Single-residue replacements in a minibinder against sarcosine oxidase subunit gamma

The target was sarcosine oxidase subunit gamma from Roseobacteraceae.

Target sequence: MRDDTALWDAPRDPAEPIDLGPARLTPVHLTRQTLVSGPNVLSQTDLPLVDWPGAAPSGPYAVTLRRDRLLLVNAPETPDGWNDATRQASSDVTDAYTVFDLTGDALPLLRRGAEITPDIPSRSTARLLFGLGVFLYRMEDAKTYRLHVPRAHAEALVTHFEKAASHLNSGSRAPGPVLGPLTMRS

Starting binder sequence: GELTRRERRSRYFDQMFSEVQRAQLQGQGEELRDPDNLERFLRERLPDLSEDDFRVVLSVARAFLNF

Here is the predicted structure of the unmutated complex.
């Protein structure tokens, strides 16, 4: 019932934080997400570039996806379409991606879904996480990981995180036979 | 209005992701990385989009497939 209401009346914003034990996955509302493609997008932008592992600021920034593709976050509105002067295509994709911040003890969870190397820079934030395509980077606090996931895949991503957290939080408990009085332990 | 446009785009983004994922599961993922194949694929499955909305949906699909 909850998800049906979001489809009809409002942007599909995630409503509530998800408790993952020592970590927390929090939906983030961004004012705007703009996909920009073109041969010179990296040199043409005045926004701070955010690549991996990233240090995304509180103001507008540009997430690096490829040499020729950026995701602008909270940047001023740009008309959709091709711009001959800049040789860029811009698309308002605010409603295509769900955004989460992962806070707390994030790395063990992320590492269950991908090989995460925070000490190895990359020019792209795009990666597979639990087999889902995401854009993943850190905020300037160096503790918060922000991820953008296709909106249609957000529920699957949450489910993956919940399963990973359940495994990690109870990893010392072995699945076992039916417990009897002589085998009960804490 | 703008709310209606956002609702239409949201539905088409959801449908596009579902169709592309289904095609990937059917072994067509590499075929869809060709821009002409992808455009044809999406036009067949999302025939009611305006040209402007189609270009937005196509740009997102390309970004999704180029990981």
């Amino acid at each position: 019932m909850r998800d049906d209401t979001a489809l009809w009346d409002a942007p599909r914003d995630p409503a509530e934080p998800i408790d993952l034990g020592p970590a927390r996955l929090t939906p983030v509302h961004l004012t705007r997400q703009t996909l920009v493609s073109g041969p010179n997008v990296l040199s043409q932008t005045d926004l701070p570039l955010v690549d991996w592992p990233g240090a995304a600021p509180s103001g507008p920034y540009a997430v690096t996806l490829r040499r020729d593709r950026l995701l602008l976050v909270n940047a001023p509105e740009t008309p959709d379409g091709w711009n001959d002067a800049t040789r860029q295509a811009s698309s308002d994709v605010t409603d295509a991606y769900t955004v989460f911040d992962l806070t707390g003890d994030a790395l063990p969870l992320l590492r269950r879904g991908a090989e995460i190397t925070p000490d190895i820079p990359s020019r792209s934030t795009a990666r597979l996480l639990f087999g889902l395509g995401v854009f993943l980077y850190r905020m300037e606090d160096a503790k918060t990981y922000r991820l953008h996931v296709p909106r249609a895949h957000a529920e699957a991503l949450v489910t993956h995180f919940e399963k990973a957290a359940s495994h990690l939080n109870s990893g010392s408990r072995a699945p076992g036979p039916v417990l009897g009085p002589l085998t009960m332990r804490s | 209005g703008e709310l209606t446009r956002r609702e239409r785009r949201s539905r088409y983004f959801d449908q596009m992701f579902s169709e592309v994922q289904r095609a990937q599961l059917q072994g067509q993922g590499e075929e869809l990385r060709d821009p002409d194949n992808l455009e044809r694929f999406l036009r067949e499955r999302l025939p009611d989009l305006s040209e402007d909305d189609f270009r937005v949906v196509l740009s997102v699909a390309r970004a999704f497939l180029n990981f």

All structures, and all gains, losses and neutral effects described here, were computational estimates rather than measurements.

When introduced into the starting binder, V60W was predicted to impair binding severely. V60, on helix 4, had nestled against target V93, A96 and Y97, whereas the tryptophan design could not be placed reliably. The indole was probably too large for this hydrophobic site, and the starting design remained the incumbent.

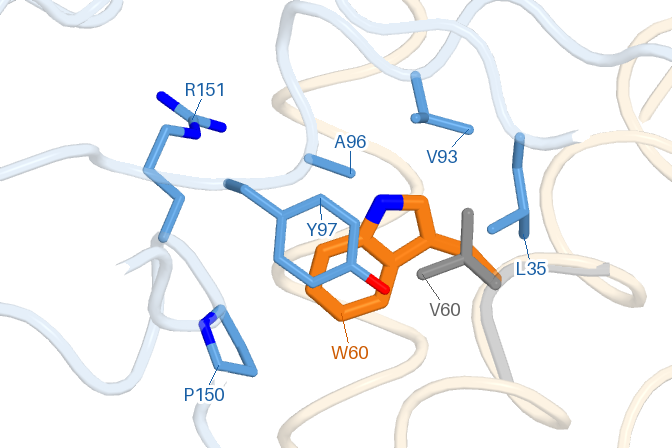
V60W overlaid on the earlier pose, with the old side chain in gray, the new one in orange and target residues, including V93, A96 and Y97, in blue. Here and below, any dashes link polar atoms that lie close in one sampled model; only those that persist from model to model count as bonds in the text.

E7A, on helix 1, was expected to leave binding about unchanged and was not kept. The glutamate had only grazed target W8 and D9, and alanine still grazed D9, suggesting that there was little to lose.

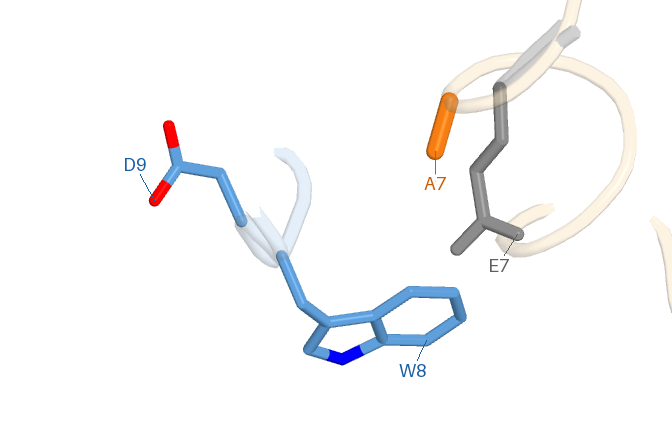
E7A beside target W8 and D9.

The F17P design looked, in the predictions, like a far worse binder than the incumbent. F17 had rested on target P150, and no dependable pose emerged with proline. The replacement removed an aromatic surface and probably also distorted helix 1, since proline cannot donate a backbone hydrogen bond.

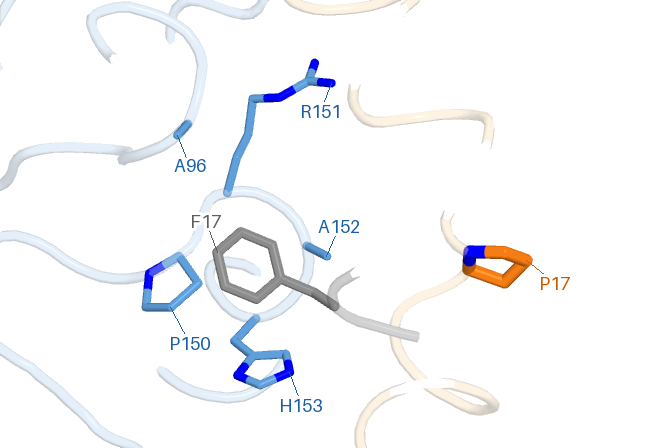
F17P overlaid on the earlier pose, near target P150, R151 and A152.

Introducing E7Q improved predicted binding, and this design became the incumbent. Glutamine made no persistent contact where glutamate had brushed target W8 and D9, so the contacts did not explain the gain. Removing a negative charge near target D9 may have helped, but alanine had done so without benefit.

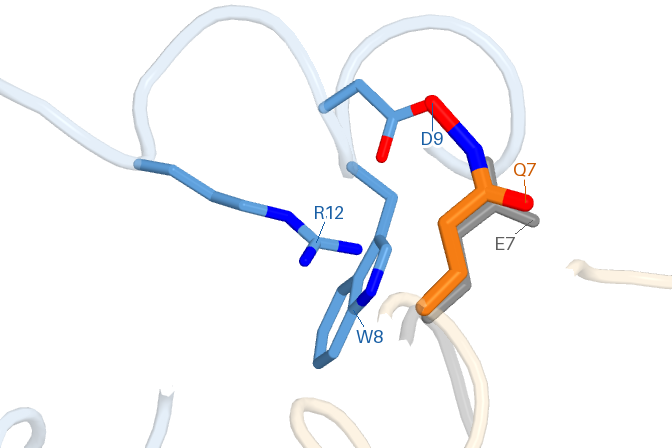
E7Q with target W8, D9 and R12.

R55F was expected to strengthen binding and was carried forward with Q7. On helix 4, an arginine that scarcely reached target S91 gave way to a ring lying against target G81 and A89, small residues that can leave room for a flat aromatic group. Binder R62 also ceased to sit near the like-charged target R69, which may have contributed.

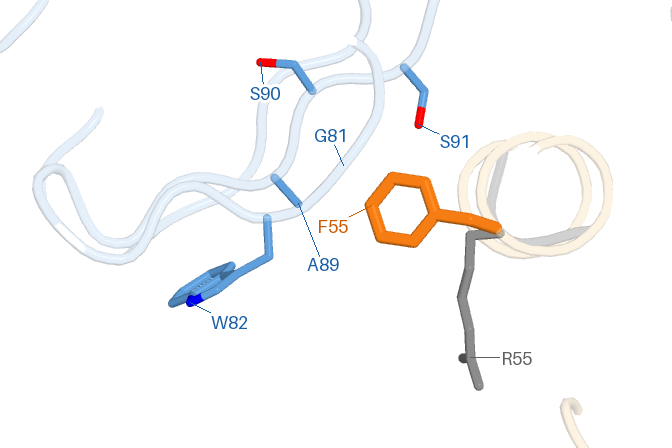
R55F with target G81, A89 and S91.

The S10D design was modelled as a far worse binder than the new incumbent. S10, on helix 1, had hydrogen-bonded to target R151. Although aspartate can pair with arginine, no reliable pose was found, possibly because the nearby target D95 repelled it.

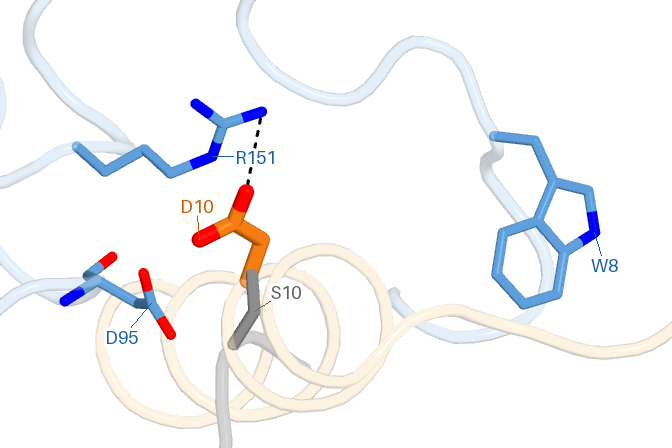
S10D with target W8, D95 and R151.

When placed in helix 1, R9H had little effect on predicted binding and was not adopted. The salt bridge to target D80 disappeared, and histidine only skimmed target D92. Binder F17 gained packing against target R151, which may have offset the loss.

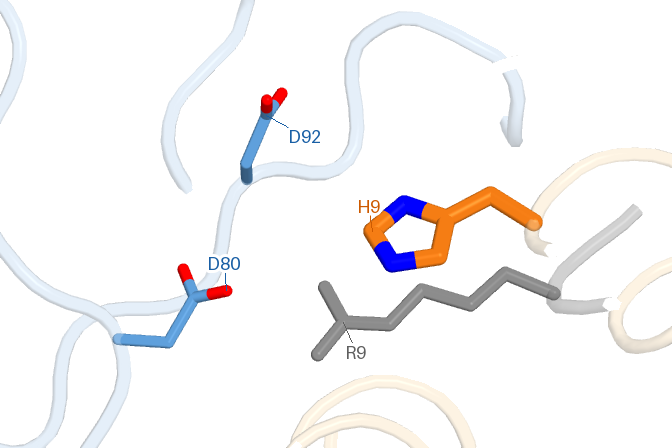
R9H with target D80 and D92.

The reversion Q7E was expected to weaken binding. In the incumbent, which now carried F55, Q7 lay against target W8, whereas glutamate held no lasting contact. This agreed with the earlier comparison and suggested that a neutral amide suited the tryptophan surface better than a carboxylate.

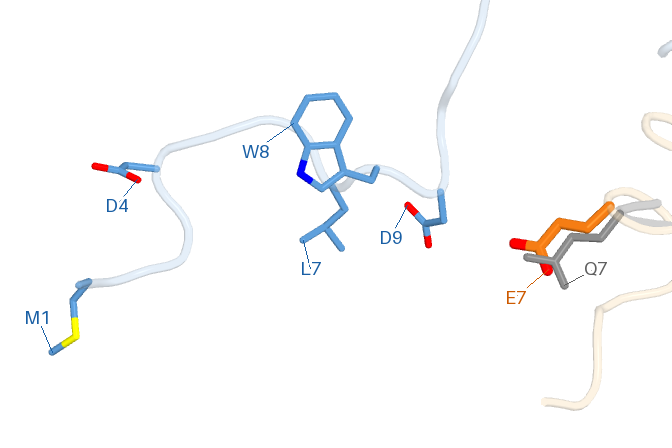
Q7E with target D4, W8 and D9.

The R9A design appeared computationally to be a much poorer binder than the incumbent. It gave up the salt bridge to target D80 and had no trustworthy pose. Because histidine had been tolerated without that bridge, the inference was that this position needed some size or polarity that alanine lacked.

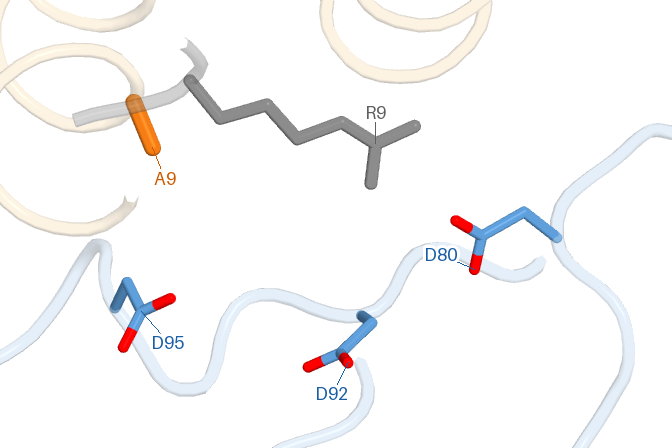
R9A with target D80, D92 and D95.

Introduced into helix 1, F13I sharply reduced predicted binding. Phenylalanine had covered target D95 and A96, but isoleucine reached only A96, and binder A63 lost its packing against target R69. The smaller, branched side chain apparently could not substitute for the broad ring.

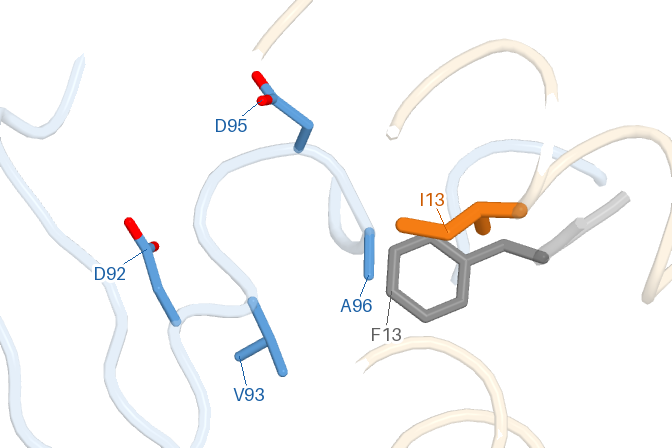
F13I with target D95 and A96.

The expectation for F64I was much weaker binding. F64, on helix 4, had lain against target P150 and H153, and the isoleucine design could not be positioned with confidence. Proline and histidine rings both pair well with aromatic faces, so hydrophobicity alone was probably insufficient.

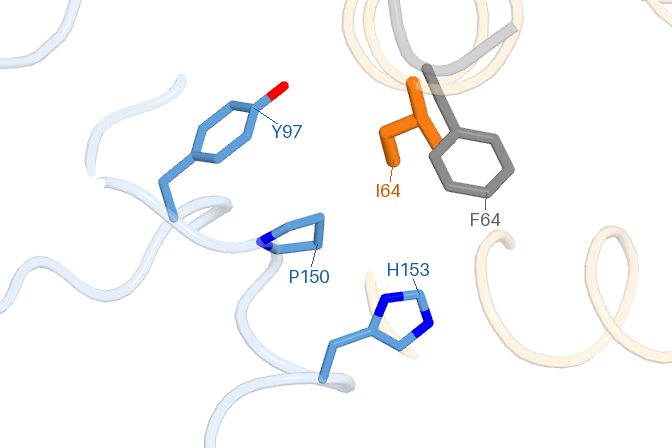
F64I with target Y97, P150 and H153.

The S10E design looked like a worse binder than the incumbent in the predictions. Glutamate exchanged the serine's hydrogen bond to target R151 for packing and a salt bridge with the same residue, but it also approached target D13 and D95. Repulsion from these acids plausibly outweighed the new pairing.

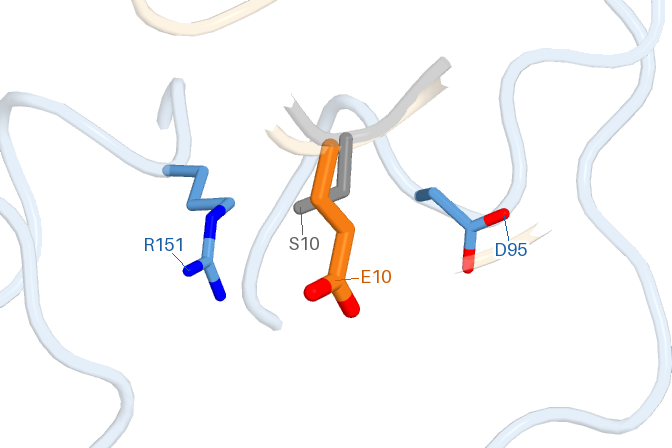
S10E near target D95 and R151, with the old binder overlaid on the new pose.

When introduced into helix 4, A63D impaired predicted binding. Alanine had packed against target R69; aspartate kept that contact, reached target L35 and formed salt bridges with target R66 and R69. However, binder F67 lost its packing against target R127. That loss, or the cost of stripping water from a carboxylate, may have exceeded the gains.

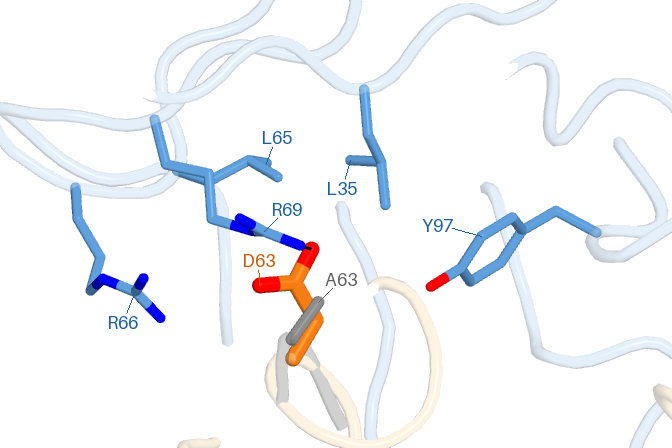
A63D with target L35, R66 and R69.

S10F was expected to weaken binding. The ring leaned on target D95 and R151 but could not reproduce the serine's hydrogen bond to R151. A bulky nonpolar group seemed poorly suited to these charged surroundings.

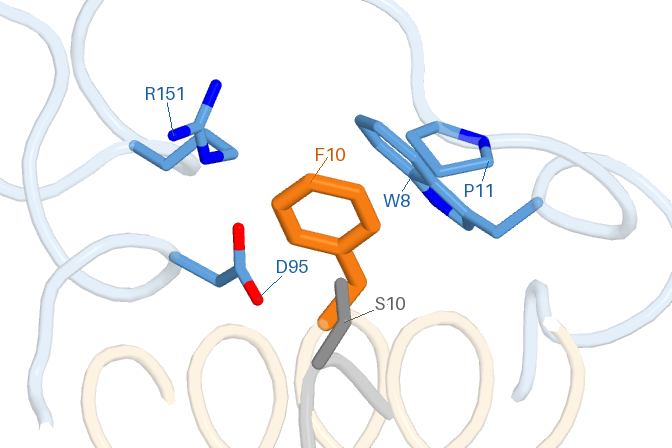
S10F with target W8, P11, D95 and R151.

The D52E design was modelled as a better binder than the incumbent and replaced it, retaining Q7 and F55. On helix 4, aspartate had made no sustained contact, whereas the longer glutamate packed against target D80 despite their like charges. Binder F17 also gained packing against target R151. The added packing may have outweighed the repulsion.

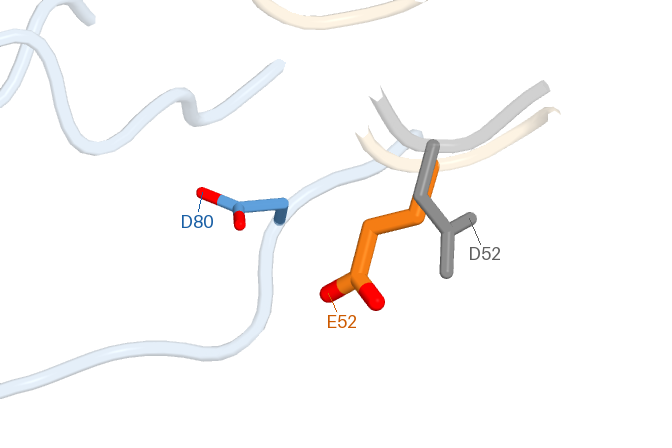
D52E beside target D80.

Introducing Q21I into helix 1 greatly impaired predicted binding. Glutamine had hydrogen-bonded to target H153, while isoleucine only brushed target A152 and H153. The pose shifted, with binder D14 and F17 losing their packing against target R151, and binder E52 its packing against target D80. The hydrogen bond may therefore have helped to hold the binder in register.

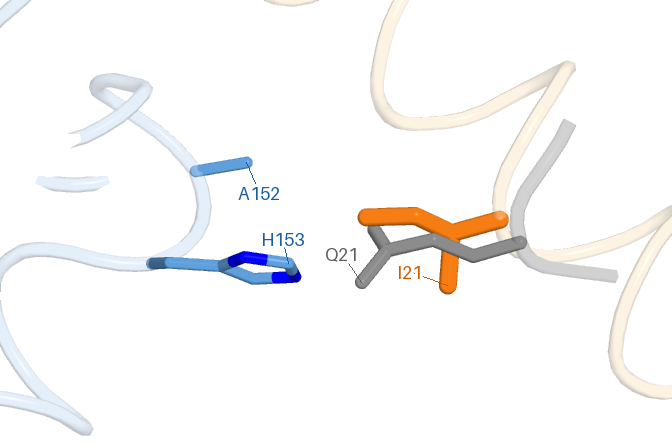
Q21I with target A152 and H153.

S10F, repeated in the design carrying E52, was expected to weaken binding greatly. Here serine had only lightly touched target D95 and R151, and phenylalanine packed against both. However, binder R9 lost its hydrogen bond to the backbone of target D92, and binder D14 and F17 no longer packed against target R151. The ring probably disturbed neighbouring contacts for which serine had left room.

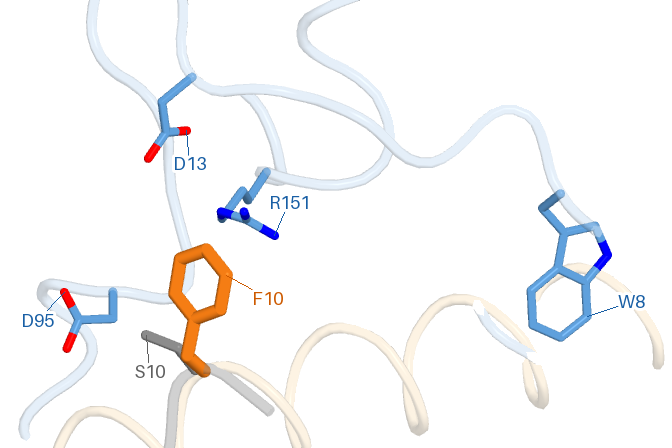
S10F with target W8, D13, D95 and R151.

The best design overall combined E7Q, R55F and D52E. It was predicted to bind far better than the starting design, and its interface was modelled with confidence.

Final binder sequence: GELTRRQRRSRYFDQMFSEVQRAQLQGQGEELRDPDNLERFLRERLPDLSEEDFFVVLSVARAFLNF

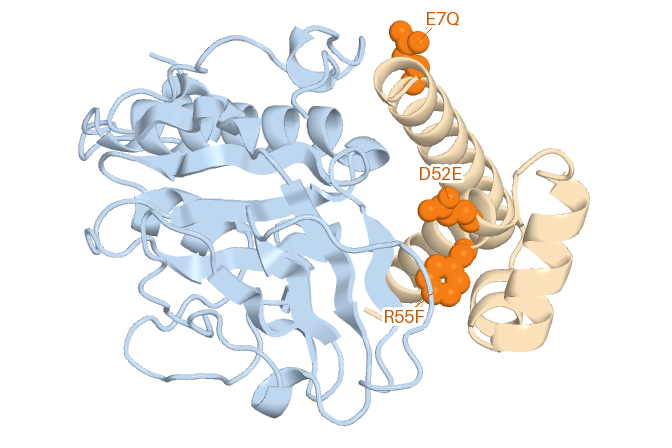
The final complex, with the target in pale blue, the binder in pale orange and the side chains changed by E7Q, D52E and R55F as orange spheres.

Taken together, the predictions favored a binder that presented closely fitted nonpolar side chains from helices 1 and 4. These were aromatic rings at F13, against target D95 and A96, and at F17 and F64, around target P150, along with a compact V60 against target V93 and A96. A further ring at position 55 extended the packing to target G81 and A89. Binder F67, against target A126, R127 and G133 to F135, and the salt bridges from binder R6 to target D95 and binder D14 to target R151, also featured in the final interface but were not tested by replacement.

Among the binder's polar positions, the predictions favored glutamine at 7, beside target W8, and at 21, bonded to target H153. They also favored a small, uncharged serine at 10, arginine or histidine over alanine at 9, and glutamate over aspartate at 52. They disfavored proline at 17, tryptophan at 60, isoleucine at 13, 21 or 64, acidic or bulky residues at 10, and aspartate at 63, even where the replacement formed new salt bridges.